An arginine in a proline-rich loop is the most distinctive residue of this site on Acinetobacter baumannii phosphoribosylanthranilate isomerase. The loop lies between a largely hydrophobic strand and a helix, and the binder was an antibody Fv.

Target: VAAGADAIGFVFFPPSPRHVTVEQAQELAQVIPPYVQMVGLFVNASATEIQDVLDCVPLDVLQLHGDETPEQCQEIARHCKRRWYK

Starting design: VH: QVQLQESGPGLVKPSETLSVTCTVSGGSVSTVLAKWGWIRQPPGKGLEWIGSITKDGYTYYNPSLKSRVTISVDTSKNQFSLKLSSVTAADTAVYYCARYQRVIRDGWIDFNESENLHWGQGTLVTVSS VL: DIQMTQSPSTLSASVGDSVTITCRASQSINDDLAWYQQKPGKAPKLLIYKASNLQSGVPSRFSGSGSGTEFTLTISSLQPDDFATYYCQQDYLSPLTFGQGTKLEIK

Predicted starting complex, target first:
Amino acid sequence: VAAGADAIGFVFFPPSPRHVTVEQAQELAQVIPPYVQMVGLFVNASATEIQDVLDCVPLDVLQLHGDETPEQCQEIARHCKRRWYK
Amino acid sequence: QVQLQESGPGLVKPSETLSVTCTVSGGSVSTVLAKWGWIRQPPGKGLEWIGSITKDGYTYYNPSLKSRVTISVDTSKNQFSLKLSSVTAADTAVYYCARYQRVIRDGWIDFNESENLHWGQGTLVTVSS
Amino acid sequence: DIQMTQSPSTLSASVGDSVTITCRASQSINDDLAWYQQKPGKAPKLLIYKASNLQSGVPSRFSGSGSGTEFTLTISSLQPDDFATYYCQQDYLSPLTFGQGTKLEIK
């Protein structure tokens, strides 16, 4: 049973004590097994801000945990070419 | 196993800069998932978080102190330091350094500072004429 | 900033009693709350994290509960070693903030 248990999430929201820098996430990504899904959590970030992270960290899925409207989430997903959830 | 030891001047004159250094042993300041922090406690009073730093120099500061505080890391000496400028008697406190260790919880890299916080012994710094 | 308010400021109890200390947050912090014990001249020691999880090595007579804005630390069957000052701390948003402390005095 590999469902859900094979994912690791990264928080890219600086006010959170759980925030990781792009540099920290890059180093961790190098040691994460290829079968583990990498999720990035963002709060009210623009598509451009998210893409800047994606240029450095190979996230598989985006978690959009802010006040983003469904339309904003769809625009981000189209721009960044990633699946998303709230 | 990780040990944190503060060292500082003990006494600082008003308006000068307070400087405290934390030396890490039994572990490395270059740990990728750690944050290295400072917390202070005025005598007989409660605790105040000052800020923290990653090995790559990314800093988190308490807004109440941000204009006066600088935290730095020296990976070659396995140390991190606090400088607080323009001090007054209100800055008299025991200064603690701390390591905030990260863990994976429920599939997340959760920097749960409360679960994995290691404290130094503390060092008193007095601001007096 | 998230303000953390503890009550009472001082609590007197006898060995064997059960006591409860309350911590209120100025806004919801979900369950991102920790409890610390501090004895004179020592650094704080973590007791409870994530509101209700007992830190390894901490006696089971310590327990935490709550979520949102109201949290409690309960110490059952007080021992002489439990004389100390207790602090709550939120780690939901920076800046990390602490309650003002509760001094537990053993009669």

Numbering runs sequentially along each chain rather than by an antibody scheme. Binder residues carry VH or VL, and the rest are the target's. All structures and outcomes were computed, and none was confirmed by experiment.

## Round 1: VH Y60S

VH Y60, in CDR-H2, lay against H19 and hydrogen-bonded to it. With serine there, the Fv was predicted to bind about as strongly. The serine made no lasting contact, so the tyrosine seemed dispensable in this setting. The starting design remained the working design.

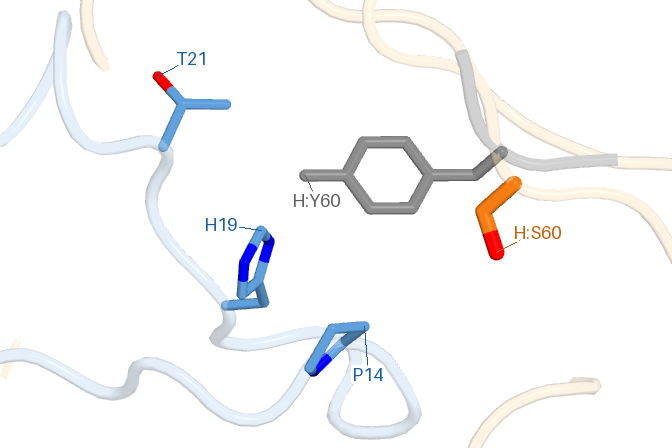
VH Y60S near P14, H19 and T21, with the old side chain gray, the new one orange and target residues blue. Dashes in these pictures mark polar contacts in a single prediction; the text follows the consensus of the predictions, so the two can differ.

## Round 2: VH D110L and VL L93S

VH D110, in CDR-H3, formed a salt bridge with R18, while VL L93, in CDR-L3, rested on P15. Predicted binding by the double variant trailed that of the working design. No reliable pose emerged, and neither mutation could be blamed individually.

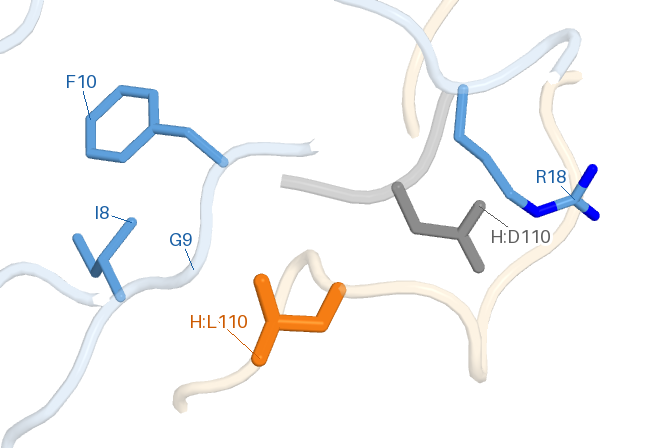
VH D110L, overlaid on the earlier pose, near I8, G9, F10 and R18.

## Round 3: VH Y58D

The CDR-H2 ring of VH Y58 covered H19 and T21. In simulations of the complex, the aspartate variant was predicted to bind less favorably. Its placement was uncertain, but a short, charged side chain would presumably replace that broad surface poorly.

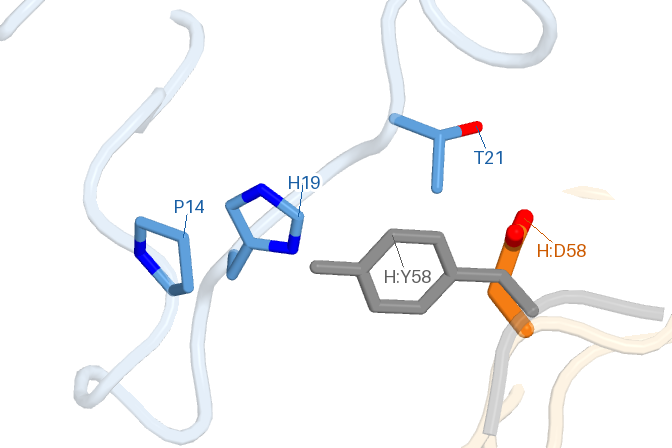
VH Y58D near P14, H19 and T21.

## Round 4: VL L96W

VL L96, in CDR-L3, touched P17. Given tryptophan, the model expected diminished binding. It found no convincing pose; perhaps the indole was too bulky beside the proline.

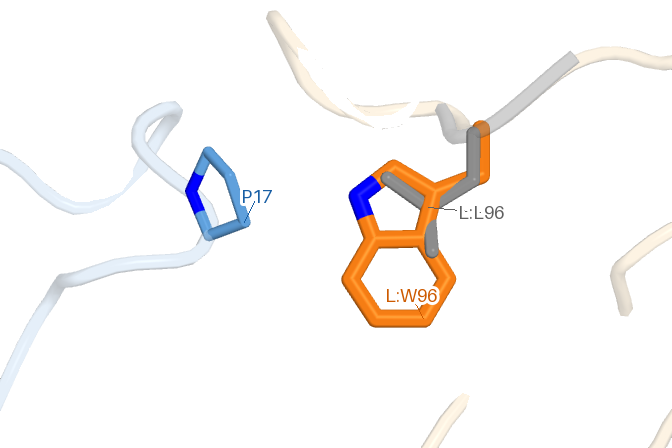
VL L96W beside P17.

## Round 5: VH F111W

VH F111, in CDR-H3, leaned on P17 and R18. With tryptophan, binding was predicted to be about as strong. The larger ring left P17 and lay against R18, H19, V20 and Q24, while VH R102 lost its hydrogen bond to the H19 backbone. Gains and losses may have canceled, and phenylalanine stayed.

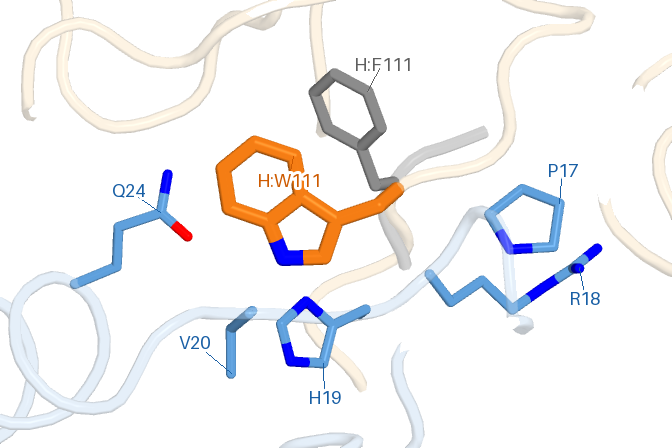
VH F111W among P17, R18, H19, V20 and Q24.

## Round 6: VL D32S and VL D91Y

VL D32 in CDR-L1 and VL D91 in CDR-L3 both formed salt bridges with R18, and the latter added a backbone hydrogen bond. The variant's computed binding fell short of the working design's, with no trustworthy pose. Stripping carboxylates from around the arginine was a plausible cause, though the mutations were never separated.

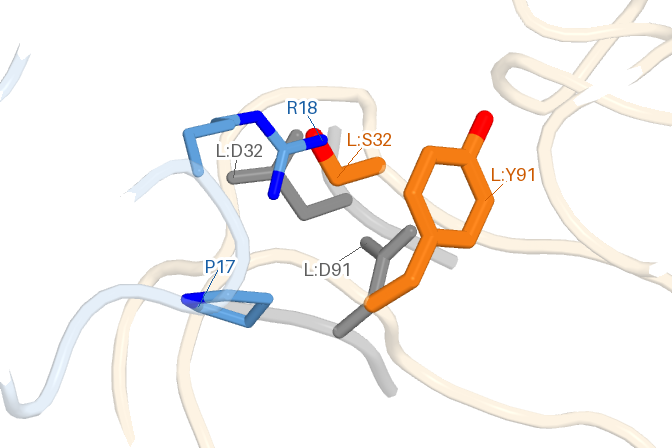
VL D91Y and VL D32S, overlaid on the earlier pose, near P17 and R18.

## Round 7: VH R102L

VH R102, in CDR-H3, hydrogen-bonded to Q24 and the H19 backbone. The leucine variant was predicted to bind far more favorably and became the working design.

The leucine settled against L28 on the helix, VH W108 reached F10, and VH F111 gained V20 while leaving P17. VH L33 lost L28, and VH V32 lost its backbone hydrogen bond to Q24. Arginine is costly to bury, so a nonpolar side chain probably suited this greasy patch better.

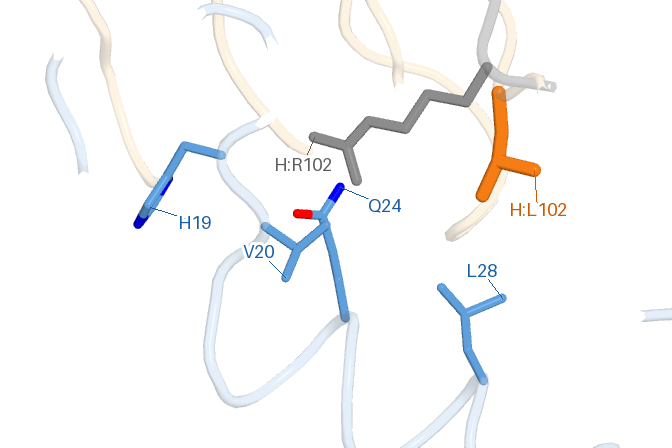
VH R102L near H19, V20, Q24 and L28.

## Round 8: VH K35R

VH K35, in CDR-H1, donated a hydrogen bond to the H19 backbone. Given arginine, the model expected essentially unaltered binding. The arginine bonded to the backbone at both P17 and H19 and touched the proline, though VH L102 slipped off L28 and VH W108 off F10. Either long, positive donor apparently served, and lysine was retained.

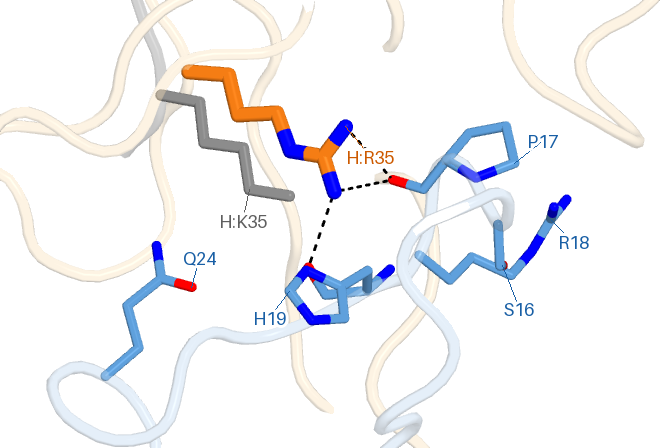
VH K35R near S16, P17, R18, H19 and Q24.

## Round 9: VH Y58R

Here arginine replaced the VH Y58 ring lying over H19 and T21. The Fv was predicted to bind less strongly. The arginine kept T21, which VH D56 now also touched, but lost H19. Since both charges had fared poorly, the aromatic face was probably what mattered.

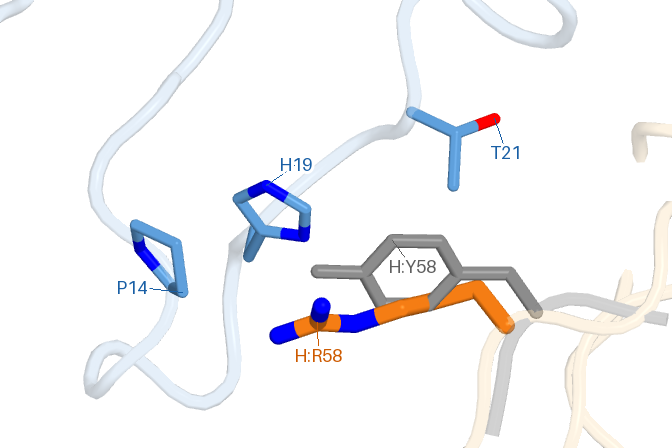
VH Y58R near P14, H19 and T21.

## Round 10: VH D110M

Methionine replaced VH D110, which had been paired with R18. Predicted binding resembled that of the working design. The methionine only grazed R18, and VH L33 took over L28 from VH V32 and VH L102. This salt bridge looked expendable, perhaps because the VL aspartates remained. The mutation was not kept.

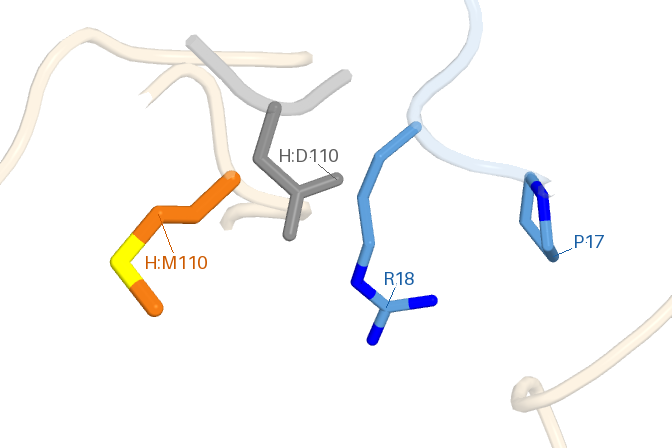
VH D110M near P17 and R18.

## Round 11: VH Y60N and VH N112L

VH Y60 stacked against and hydrogen-bonded to H19, whereas VH N112, in CDR-H3, had no persistent contact. In simulations, the double variant was predicted to bind less favorably than the working design. Neither new residue engaged the target. Losing H19 was a possible cause, but this round could not apportion the effect.

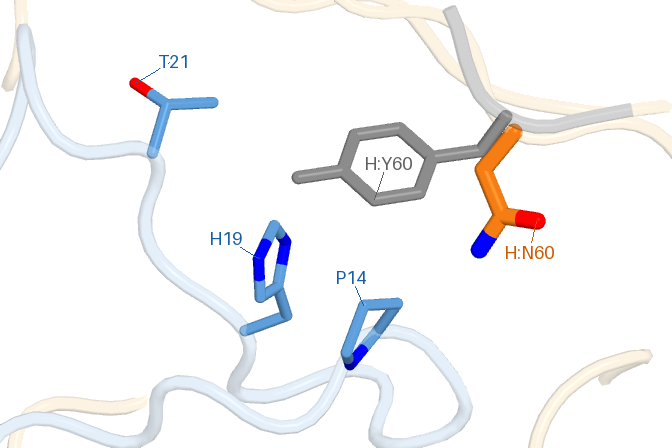
VH Y60N near P14, H19 and T21.

## Round 12: VL L93G

Glycine removed the VL L93 side chain that rested on P15. The model expected little change in binding. The glycine merely brushed P17, and VL S94 lost its backbone hydrogen bond to P15. These contacts seemingly contributed little, but the working design kept its leucine.

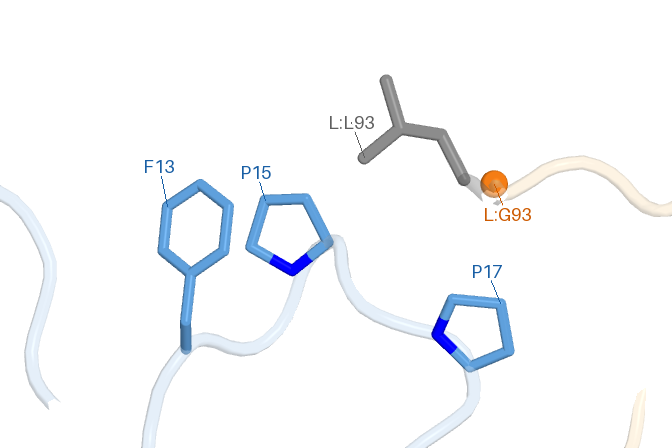
VL L93G near F13, P15 and P17.

## Round 13: VH Y60N

This time asparagine alone replaced the tyrosine bonded to H19. The Fv was predicted to bind far less strongly. The asparagine had no lasting contact and VH V32 left Q24, although VH N112 found the P17 backbone and VH E113 paired with R18.

Serine had been tolerated in round 1, but VH R102 was then still holding the H19 backbone. Its removal may have made the tyrosine more important. The contacts did not explain the milder loss in round 11.

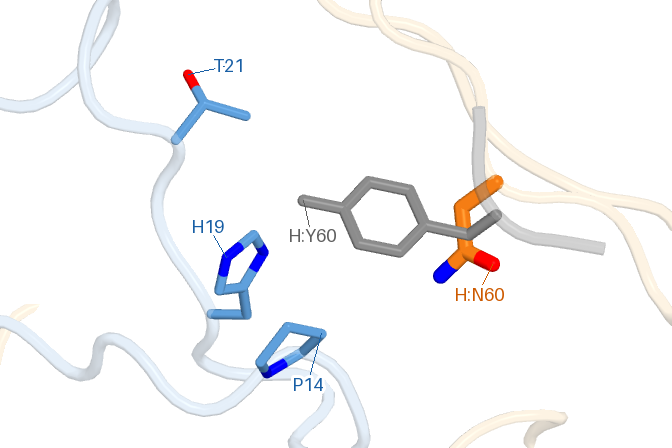
VH Y60N near P14, H19 and T21.

## Round 14: VH Y60F

Phenylalanine kept the ring that lay on H19 but lacked the hydrogen-bonding hydroxyl. Computed binding trailed far behind the working design's. Without a dependable pose the reason was uncertain, but the hydroxyl appeared important in this background.

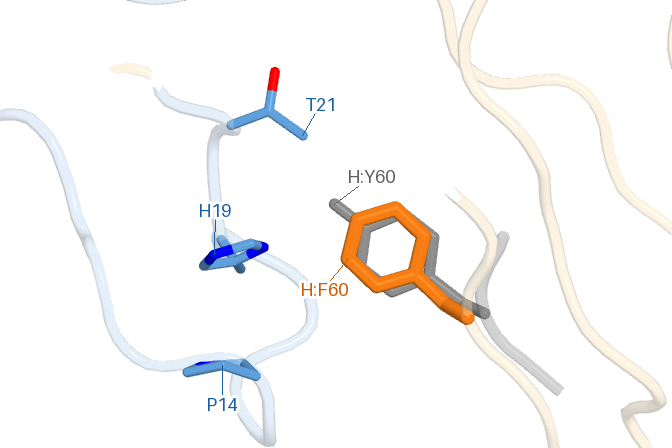
VH Y60F near P14, H19 and T21.

## Round 15: VH E113F and VL S94Y

VH E113, in CDR-H3, had no regular contact, and VL S94, in CDR-L3, made a backbone-to-backbone hydrogen bond with P15. The variant was predicted to bind more favorably and became the working design.

The tyrosine preserved that bond and spread across P15, S16 and P17, while the phenylalanine stayed unengaged. Aromatic rings pack well against proline, which offered a likely explanation, but neither mutation was tested alone.

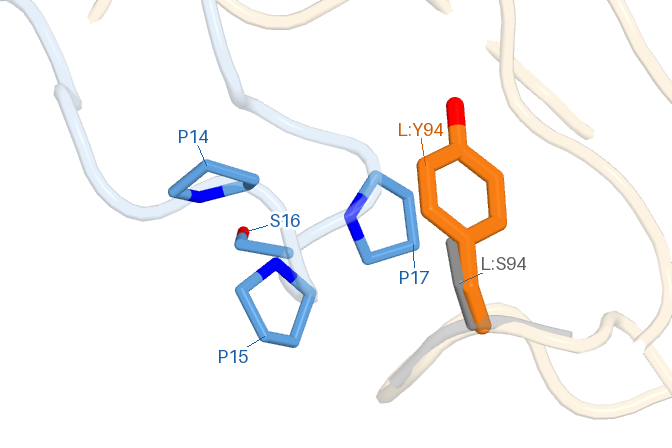
VL S94Y near P14, P15, S16 and P17.

## Round 16: VH D56E

VH D56, in CDR-H2, hydrogen-bonded to T21 and pressed against the like-charged E23. Given glutamate, the model expected improved binding, and the mutation was carried forward.

The glutamate still touched E23, lost T21 and now approached another acid, E27, so its own contacts did not explain the gain. Repacking along the helix may have helped: VH L33 replaced VH V32 on E27 and L28, and VH I109 reached L28.

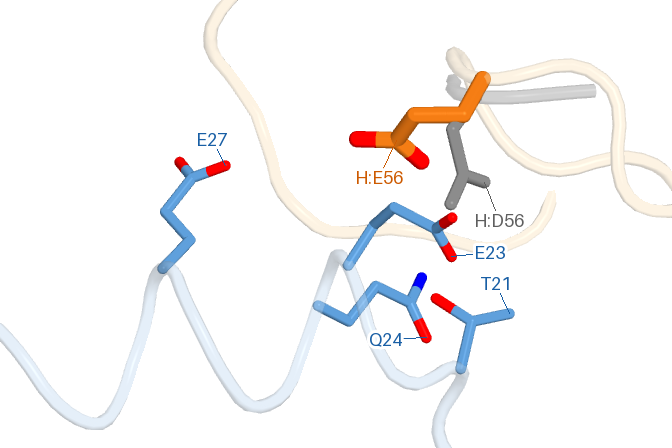
VH D56E near T21, E23, Q24 and E27.

## Round 17: VH K35T

VH K35 now hydrogen-bonded to the backbone at P17 and H19. With threonine, the Fv was predicted to bind less strongly. The threonine made no sustained contact, and although VH F111 regained P17, packing on F10, E27 and L28 thinned. Unlike lysine or arginine, it was probably too short to reach the loop. Lysine stayed.

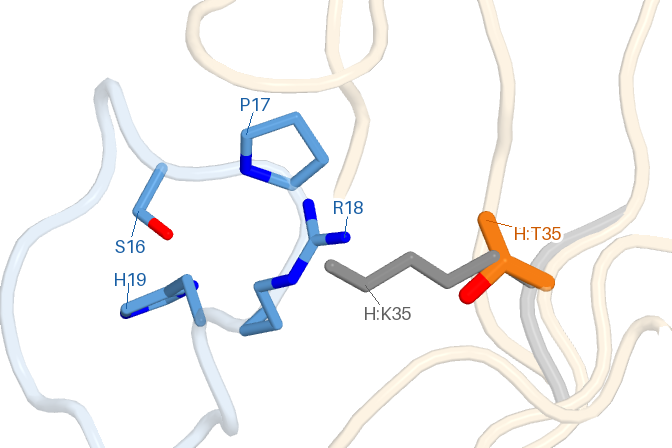
VH K35T near S16, P17, R18 and H19.

## What the predictions favored

The best design came from round 16 and carried VH D56E, VH R102L, VH E113F and VL S94Y. Its predicted binding was far better than the starting design's, and its interface was modeled with confidence.

Final design: VH: QVQLQESGPGLVKPSETLSVTCTVSGGSVSTVLAKWGWIRQPPGKGLEWIGSITKEGYTYYNPSLKSRVTISVDTSKNQFSLKLSSVTAADTAVYYCARYQLVIRDGWIDFNFSENLHWGQGTLVTVSS VL: DIQMTQSPSTLSASVGDSVTITCRASQSINDDLAWYQQKPGKAPKLLIYKASNLQSGVPSRFSGSGSGTEFTLTISSLQPDDFATYYCQQDYLYPLTFGQGTKLEIK

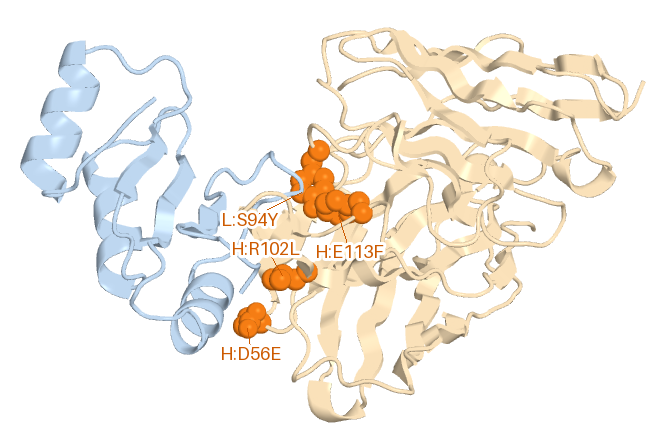
The final complex, with the target pale blue, the binder pale orange and side chains that differ from the start as orange spheres.

The predictions favored a nonpolar CDR-H3 against the strand and helix, above all leucine at VH 102 facing L28. Beside it, VH W108 and VH I109 covered the surface around F10, while VH G107 and VH I109 bonded to the G9 backbone, though these were never varied. On the helix, glutamate was preferred to aspartate at VH 56, and VH K55 paired with E27.

Along the loop, the predictions favored a long, positive donor at VH 35, tyrosines at VH 58 and VH 60 against H19, and acids at VL 32 and VL 91, tested only together, around R18. The prolines were covered by VL Y94 and VH F113, which arrived as a pair, the latter touching P17 in the final model. VH 110, VH 111 and VL 93 each tolerated a single substitution.

The choices to avoid, by these predictions, were arginine at VH 102, a charge at VH 58, a short side chain at VH 35, tryptophan at VL 96, removing both VL acids, and giving up the VH 60 tyrosine once VH L102 was in place.